Engineer: What is the target?

Analyst: An SRPBCC domain-containing protein from Bacteroidota, possibly just one domain of it. The site is a largely hydrophobic surface of loops and an adjoining helix. Every structure and binding effect discussed here is computed rather than measured.

Engineer: The target sequence is: MKTIETSILIDAPAEKVWAVLTDFEKLSQWNPTIRAIKGKVEKGARLEAYLLLGEDKKPMKFKPVVLKSEKALEFRWLGSLFVRGLFDGEHYFILKPLDKNRTQFIQGEKFSGVLVGLLGKTLKQVPASFAKMNEALKRRVEGESS

The starting design, a 63-residue minibinder with three helices, is: DEFDYDFDLNPNEETLDKIARRVVKYQEAAGGVKMSVAEARSYVRKSLKILRKLAKAAAEAAQ

Computed backbone of the complex, before any changes:
Amino acid sequence: MKTIETSILIDAPAEKVWAVLTDFEKLSQWNPTIRAIKGKVEKGARLEAYLLLGEDKKPMKFKPVVLKSEKALEFRWLGSLFVRGLFDGEHYFILKPLDKNRTQFIQGEKFSGVLVGLLGKTLKQVPASFAKMNEALKRRVEGESS
Amino acid sequence: DEFDYDFDLNPNEETLDKIARRVVKYQEAAGGVKMSVAEARSYVRKSLKILRKLAKAAAEAAQ
């Protein structure tokens, strides 16, 4: 199992970060990679996530299952390519309030399955993709007047 | 252990077969989906196509 984790400081309360992160209807307005998510922000829900991968204009659909959904604290899901144990990703978002106006936003993924060992060098590029998403979230949250 | 190789996500047929056989063995040992080697090859090929797109997207983000 290989774990990738990134973080960024967002100058906003954790509740505001959570509201933007989980407002799936507006996701395409800020998220450069995850273009849409359909489903409920609750444990056990199966989501339909649409990811824009590379230069293709057509998003790719994944159907992860929500493992954890704690408002303003943690949102976590598990996705598998086709069958469990081939290539599985446990994706997580953790919000740590530093004070009433600042949040440490953590985004990571635990990779497992038969194919993970063959892709170690490729997976080293994932942190840059997460960092771009983190910056986009930060900009969106800090730019909202609400 | 660290895999530190720039694997072309387009393995030849022999390598694809070896990976597929590992997948079949994994599913049997884990009590997972029963599948033929041919079915496993299909899953591996489709998975590698998706993983190539992920790798490309990650590389573009790093620029």
């Amino acid at each position: 199992m290989k774990t990738i984790e990134t973080s960024i400081l967002i100058d906003a309360p954790a509740e505001k970060v959570w509201a933007v992160l989980t407002d799936f209807e507006k996701l395409s307005q800020w998220n450069p990679t995850i273009r849409a998510i359909k489903g409920k922000v609750e444990k056990g829900a199966r989501l339909e996530a649409y990811l824009l991968l590379g230069e293709d204009k057509k998003p790719m659909k994944f159907k992860p299952v929500v493992l954890k959904s704690e408002k303003a604290l943690e949102f976590r899901w598990l996705g598998s390519l086709f069958v469990r144990g081939l290539f599985d990703g446990e994706h997580y978002f953790i919000l740590k309030p530093l004070d009433k106006n600042r949040t440490q936003f953590i985004q990571g993924e635990k990779f497992s399955g038969v194919l993970v060992g063959l892709l170690g060098k490729t997976l080293k590029q994932v942190p840059a993709s997460f960092a771009k998403m983190n910056e986009a979230l930060k900009r969106r949250v800090e730019g909202e007047s609400s | 252990d660290e895999f530190d190789y720039d694997f072309d996500l387009n393995p030849n047929e022999e390598t694809l077969d070896k990976i597929a056989r590992r997948v079949v063995k994994y599913q049997e040992a884990a009590g997972g989906v029963k599948m033929s080697v041919a079915e496993a090859r299909s899953y591996v090929r489709k998975s590698l196509k998706i993983l190539r797109k992920l790798a490309k997207a990650a590389a573009e983000a790093a620029q």

The first variant changes E to Y at position 2, M to W at 35 and E to R at 60. What happens?

Analyst: Binder E2 has no steady contact, M35 touches target V83, and E60 sits near the like-charged target E55. The variant is predicted to bind worse, with no reliable pose. Removing that repulsion sounds helpful, but bulky tryptophan may fit poorly.

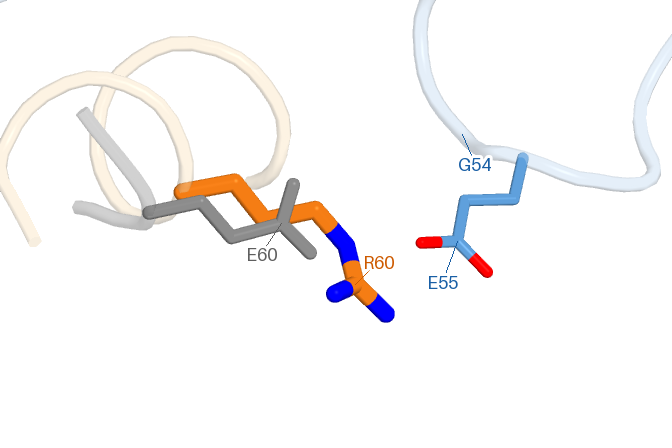
E to R at 60 beside target G54 and E55, with old side chains gray, new ones orange and target residues blue. Only one of the repeated predictions is pictured each time, with dashes for its possible hydrogen bonds; the discussion ignores those that don't recur across predictions.

Engineer: What about F to D at 7, D to F at 8 and K to R at 46?

Analyst: Binder F7 grazes target L118, D8 has no steady partner, and K46 rests on target F82. This is a better predicted binder and becomes the current lead. F8 covers target L118 and L119, while D7 and R46 keep their predecessors' contacts. Binder F3 gains L118, though L9 loses L119 and K56 loses its salt bridge. Moving the ring where it can bury two leucines plausibly helps.

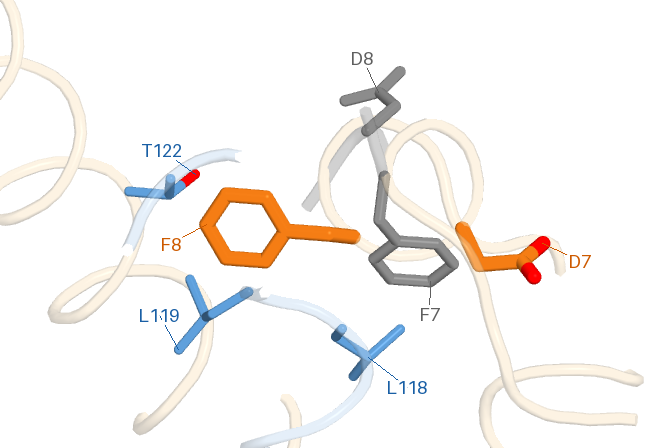
D to F at 8 and F to D at 7 near target L118, L119 and T122.

Engineer: And R to F at 22, Q to F at 27 and A to D at 57?

Analyst: Binder R22 touches target V114, Q27 hydrogen-bonds to target R84's backbone, and A57 meets target L53. The variant underperforms in silico. It docks differently, with F22 on target M60 and L81, F27 on F87, L119 and L123, and D57 unpartnered. The new packing apparently cannot replace the old arrangement.

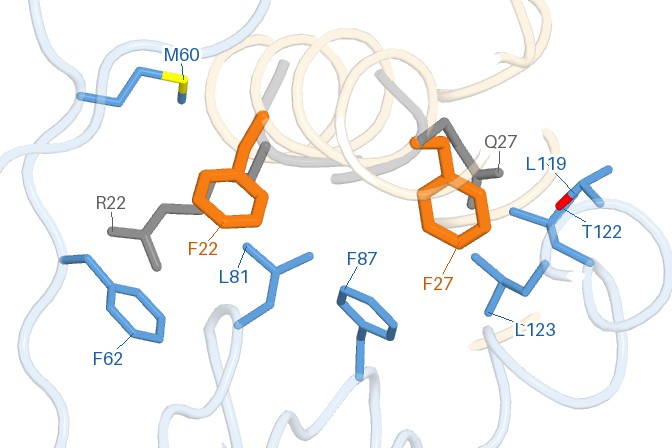
Q to F at 27 and R to F at 22, with target M60, L81, F87 and L119.

Engineer: Next, M to W at 35 with A to N at 58?

Analyst: Binder M35 lies against target V83, and A58 brushes target Q125. Binding is far less likely, by the model, and no dependable pose emerges. Both variants with W35 lack one, which casts suspicion on tryptophan without isolating it.

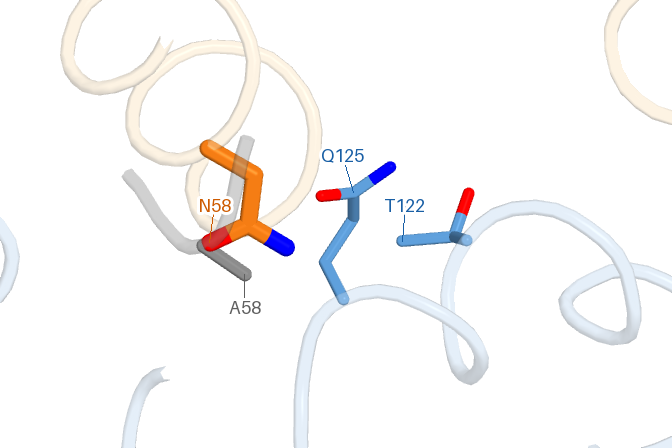
A to N at 58 near target T122 and Q125.

Engineer: V to A at 23, L to A at 48 and I to P at 50?

Analyst: Binder V23 contacts target L86 and V114, L48 meets L115, and I50 sits on M60, L81 and F82. This is a much poorer predicted binder, without a clear pose. Alanines remove hydrophobic surface, and proline probably disrupts the third helix.

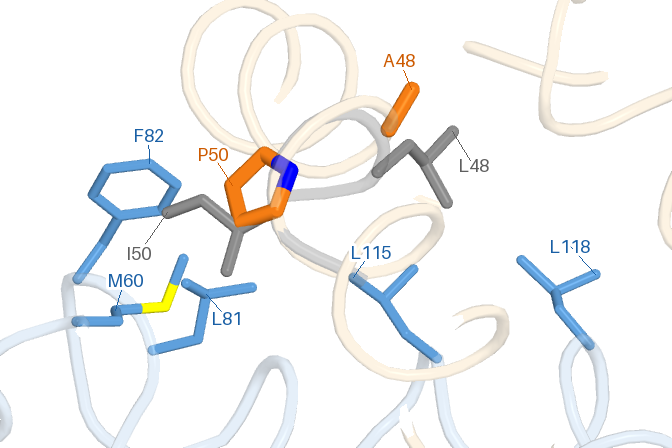
I to P at 50 and L to A at 48, with target M60, L81, F82, L115 and L118.

Engineer: How about Y to F at 5, F to H at 8 and Y to K at 43?

Analyst: Binder Y5 leans on target K121, F8 on L118 and L119, and Y43 on F82, V83 and L86. The combination is predicted to bind worse. F5 keeps its partner, but H8 retains only L118 and K43 only V83. Reduced hydrophobic coverage is the likely cost, even though binder L9 and K53 gain contacts.

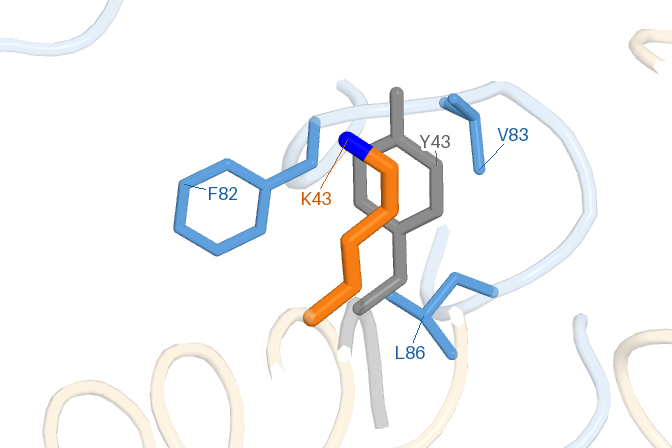
Y to K at 43 beside target F82, V83 and L86.

Engineer: Y to F at 5 again, with Q to E at 27?

Analyst: Binder Y5 contacts target K121, and Q27 bonds to target R84's backbone. In silico, this pair underperforms badly, with no settled pose. Since F5 docks in the previous variant, E27 is the likelier cause: unlike glutamine, charged glutamate cannot donate a hydrogen bond.

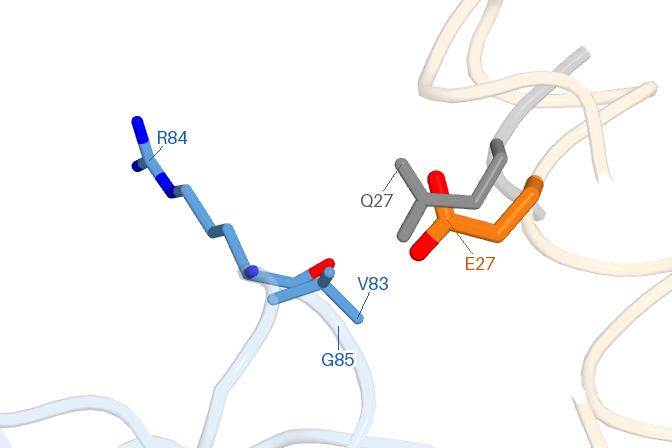
Q to E at 27 beside target V83, R84 and G85.

Engineer: Y to Q at 5, A to T at 59 and E to I at 60?

Analyst: Binder Y5 touches target K121, A59 skims Q125, and E60 has no steady partner here. The variant is predicted to bind about as well, so the current lead stays. Q5 hydrogen-bonds to target T122, T59 and I60 make only glancing contacts, and binder L54 loses target L53. Gains and losses may cancel.

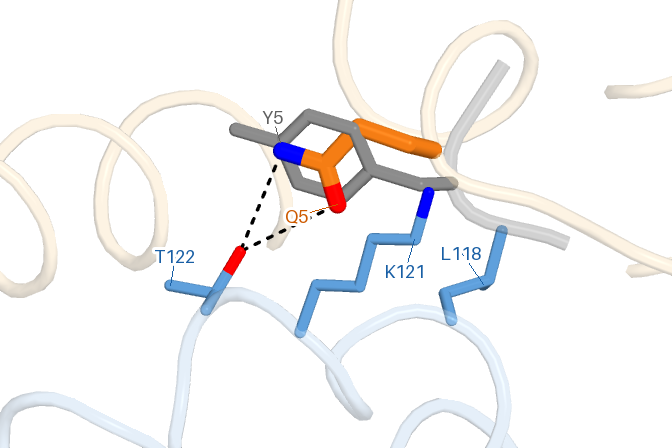
Y to Q at 5 near target L118, K121 and T122.

Engineer: F to L at 3, Y to L at 5 and L to W at 48?

Analyst: Those binder residues contact target L118, K121 and L115, respectively. The variant is far less likely to bind, by the model, and its placement is uncertain. Two rings are lost, and tryptophan may crowd the interface.

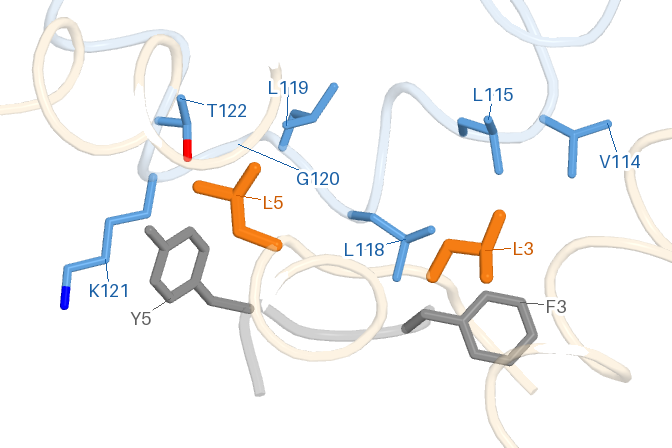
F to L at 3 and Y to L at 5 near target L115, L118 and K121.

Engineer: I to L at 19 and S to G at 47?

Analyst: Binder I19 rests on target L118, and S47 on target F82. The pair is predicted to bind far better and becomes the current lead. L19 reaches both V114 and L118, while G47 lightly touches target L81, F82, L86 and L115. Binder Y26 gains target R84, although V23 and L54 each lose a contact. Leucine's shape may fit better, and glycine may let the helix settle closer without burying a hydroxyl.

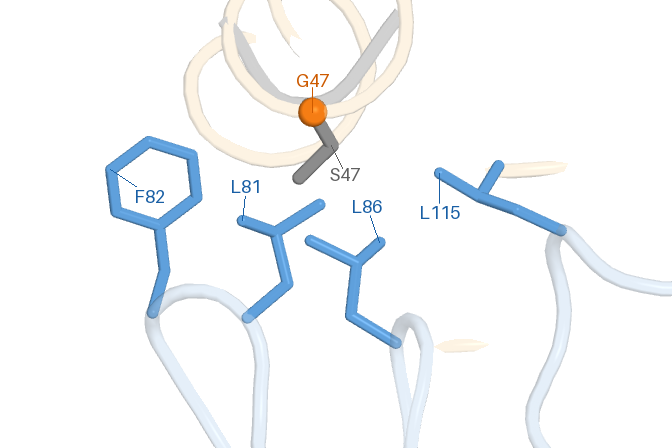
S to G at 47 among target L81, F82, L86 and L115.

Engineer: F to D at 8, L to I at 19 and A to K at 58?

Analyst: Binder F8 covers target L118 and L119, L19 spans V114 and L118, and A58 meets Q125. The result is a far poorer predicted binder. D8 only grazes L118, I19 keeps just V114, and K58 stays on Q125. Binder L9 moves onto both target leucines, but seemingly cannot compensate.

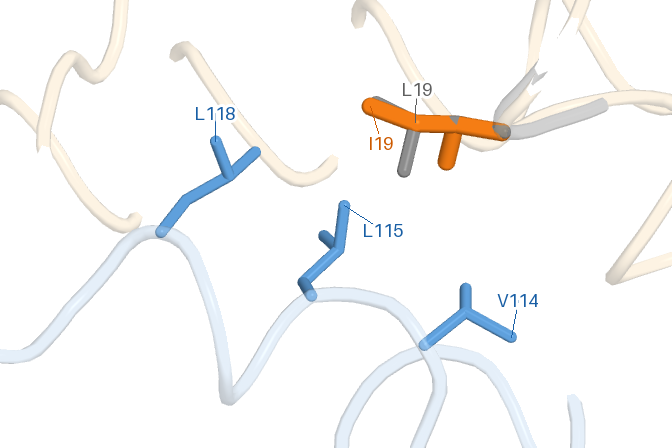
L to I at 19 beside target V114, L115 and L118.

Engineer: R to M at 22 and Y to I at 26?

Analyst: Binder R22 contacts target V114, and Y26 lies across target R84 and G85. These changes underperform by a wide margin in silico. M22 keeps V114, but I26 touches only G85. A flat ring probably suits that loop better than a short, branched side chain.

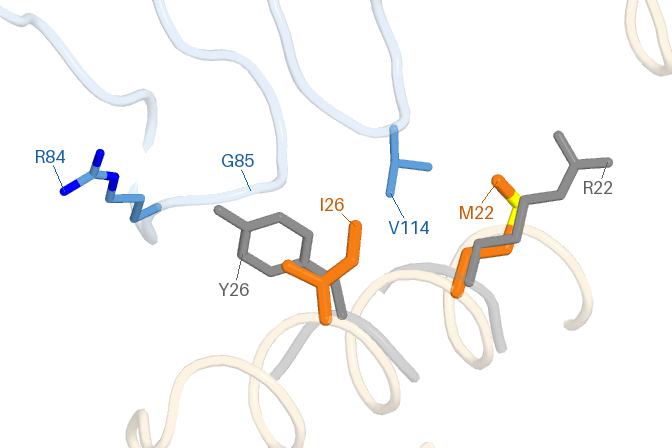
Y to I at 26 and R to M at 22, with target R84, G85 and V114.

Engineer: Tyrosine three times: F to Y at 3, R to Y at 46 and A to Y at 55?

Analyst: The original residues touch target L118, F82 and T122, respectively. Binding is less likely, by the model. Y3 and Y46 keep those partners, and Y55 extends to target F87, L119, L123 and V126 as well. The added contacts do not explain the decline.

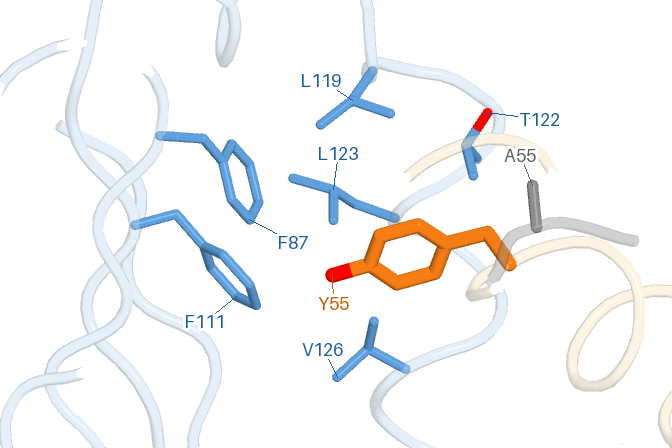
A to Y at 55 among target F87, F111, L119, T122, L123 and V126.

Engineer: F to E at 8, Q to L at 27 and I to V at 50?

Analyst: Binder F8 sits on target L118 and L119, Q27 bonds to R84's backbone, and I50 meets M60, L81 and F82. This variant is predicted to bind much worse. V50 keeps all three partners, but E8 merely skims the leucines and L27 cannot form the hydrogen bond. Those two losses are the likely reason.

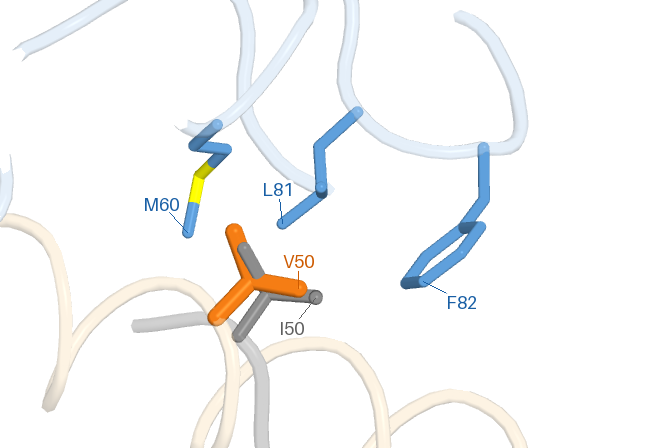
I to V at 50 beside target M60, L81 and F82.

Engineer: L to I at 19, R to K at 22 and Y to V at 43?

Analyst: Binder L19 contacts target V114 and L118, R22 touches V114, and Y43 covers F82 and V83. In silico, it greatly underperforms the current lead. K22 keeps V114, but I19 makes only faint contacts and V43 loses V83. Looser packing probably contributes.

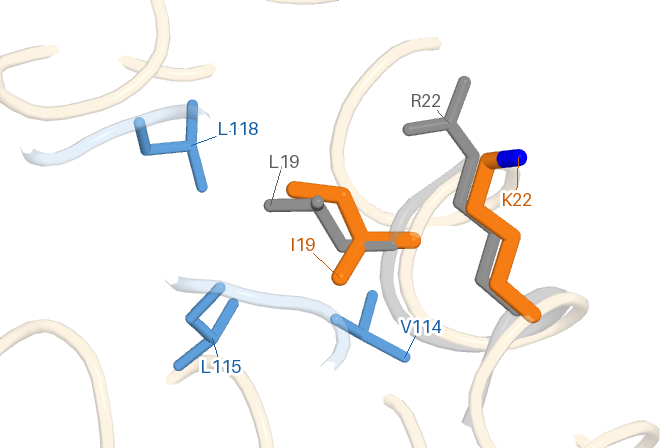
L to I at 19 and R to K at 22 near target V114, L115 and L118.

Engineer: A to T at 30, I to V at 50 and A to L at 58?

Analyst: Binder A30 has no steady contact, I50 meets target M60, L81 and F82, and A58 touches Q125. This is a better predicted binder and becomes the current lead. The partners are unchanged, so contacts do not explain the gain. Leucine may cover Q125 more fully, or simply favor the helix.

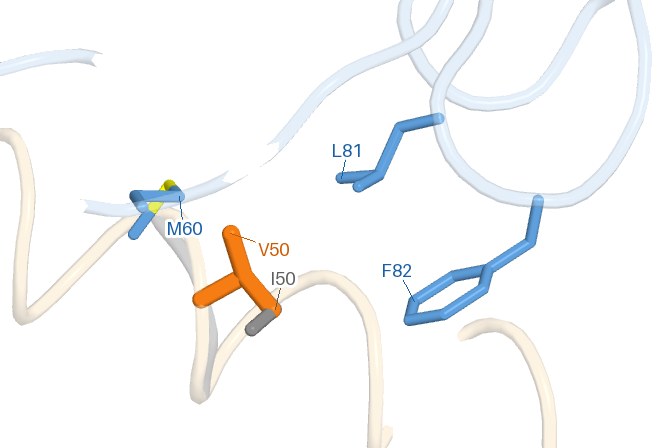
I to V at 50 against target M60, L81 and F82.

Engineer: Which design comes out best overall?

Analyst: That last one, predicted to bind far better than the start, with a confidently modelled interface. It carries D7, F8, L19, T30, R46, G47, V50 and L58: DEFDYDDFLNPNEETLDKLARRVVKYQEATGGVKMSVAEARSYVRRGLKVLRKLAKALAEAAQ

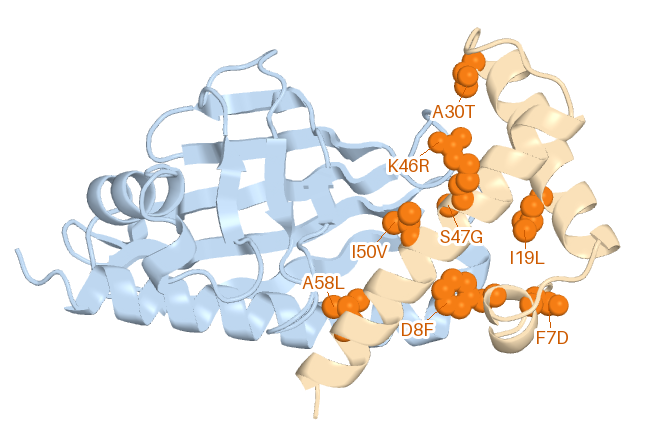
The final complex, with the target pale blue, the binder pale orange and changed side chains as orange spheres.

Engineer: So what does this target want from a binder?

Analyst: The predictions favor hydrophobic coverage of two patches, though no change is tested alone. Against target V114, L115, L118 and L119, they favor phenylalanines at binder positions 3 and 8, leucines at 19, 48 and 51, and V23 beside R22. Around target L81 to G85, they favor tyrosines at 26 and 43, glycine at 47, valine or isoleucine at 50, and glutamine at 27 for its backbone hydrogen bond. They argue against polar residues at 8, isoleucine at 19, tryptophan at 35 or 48, and proline at 50.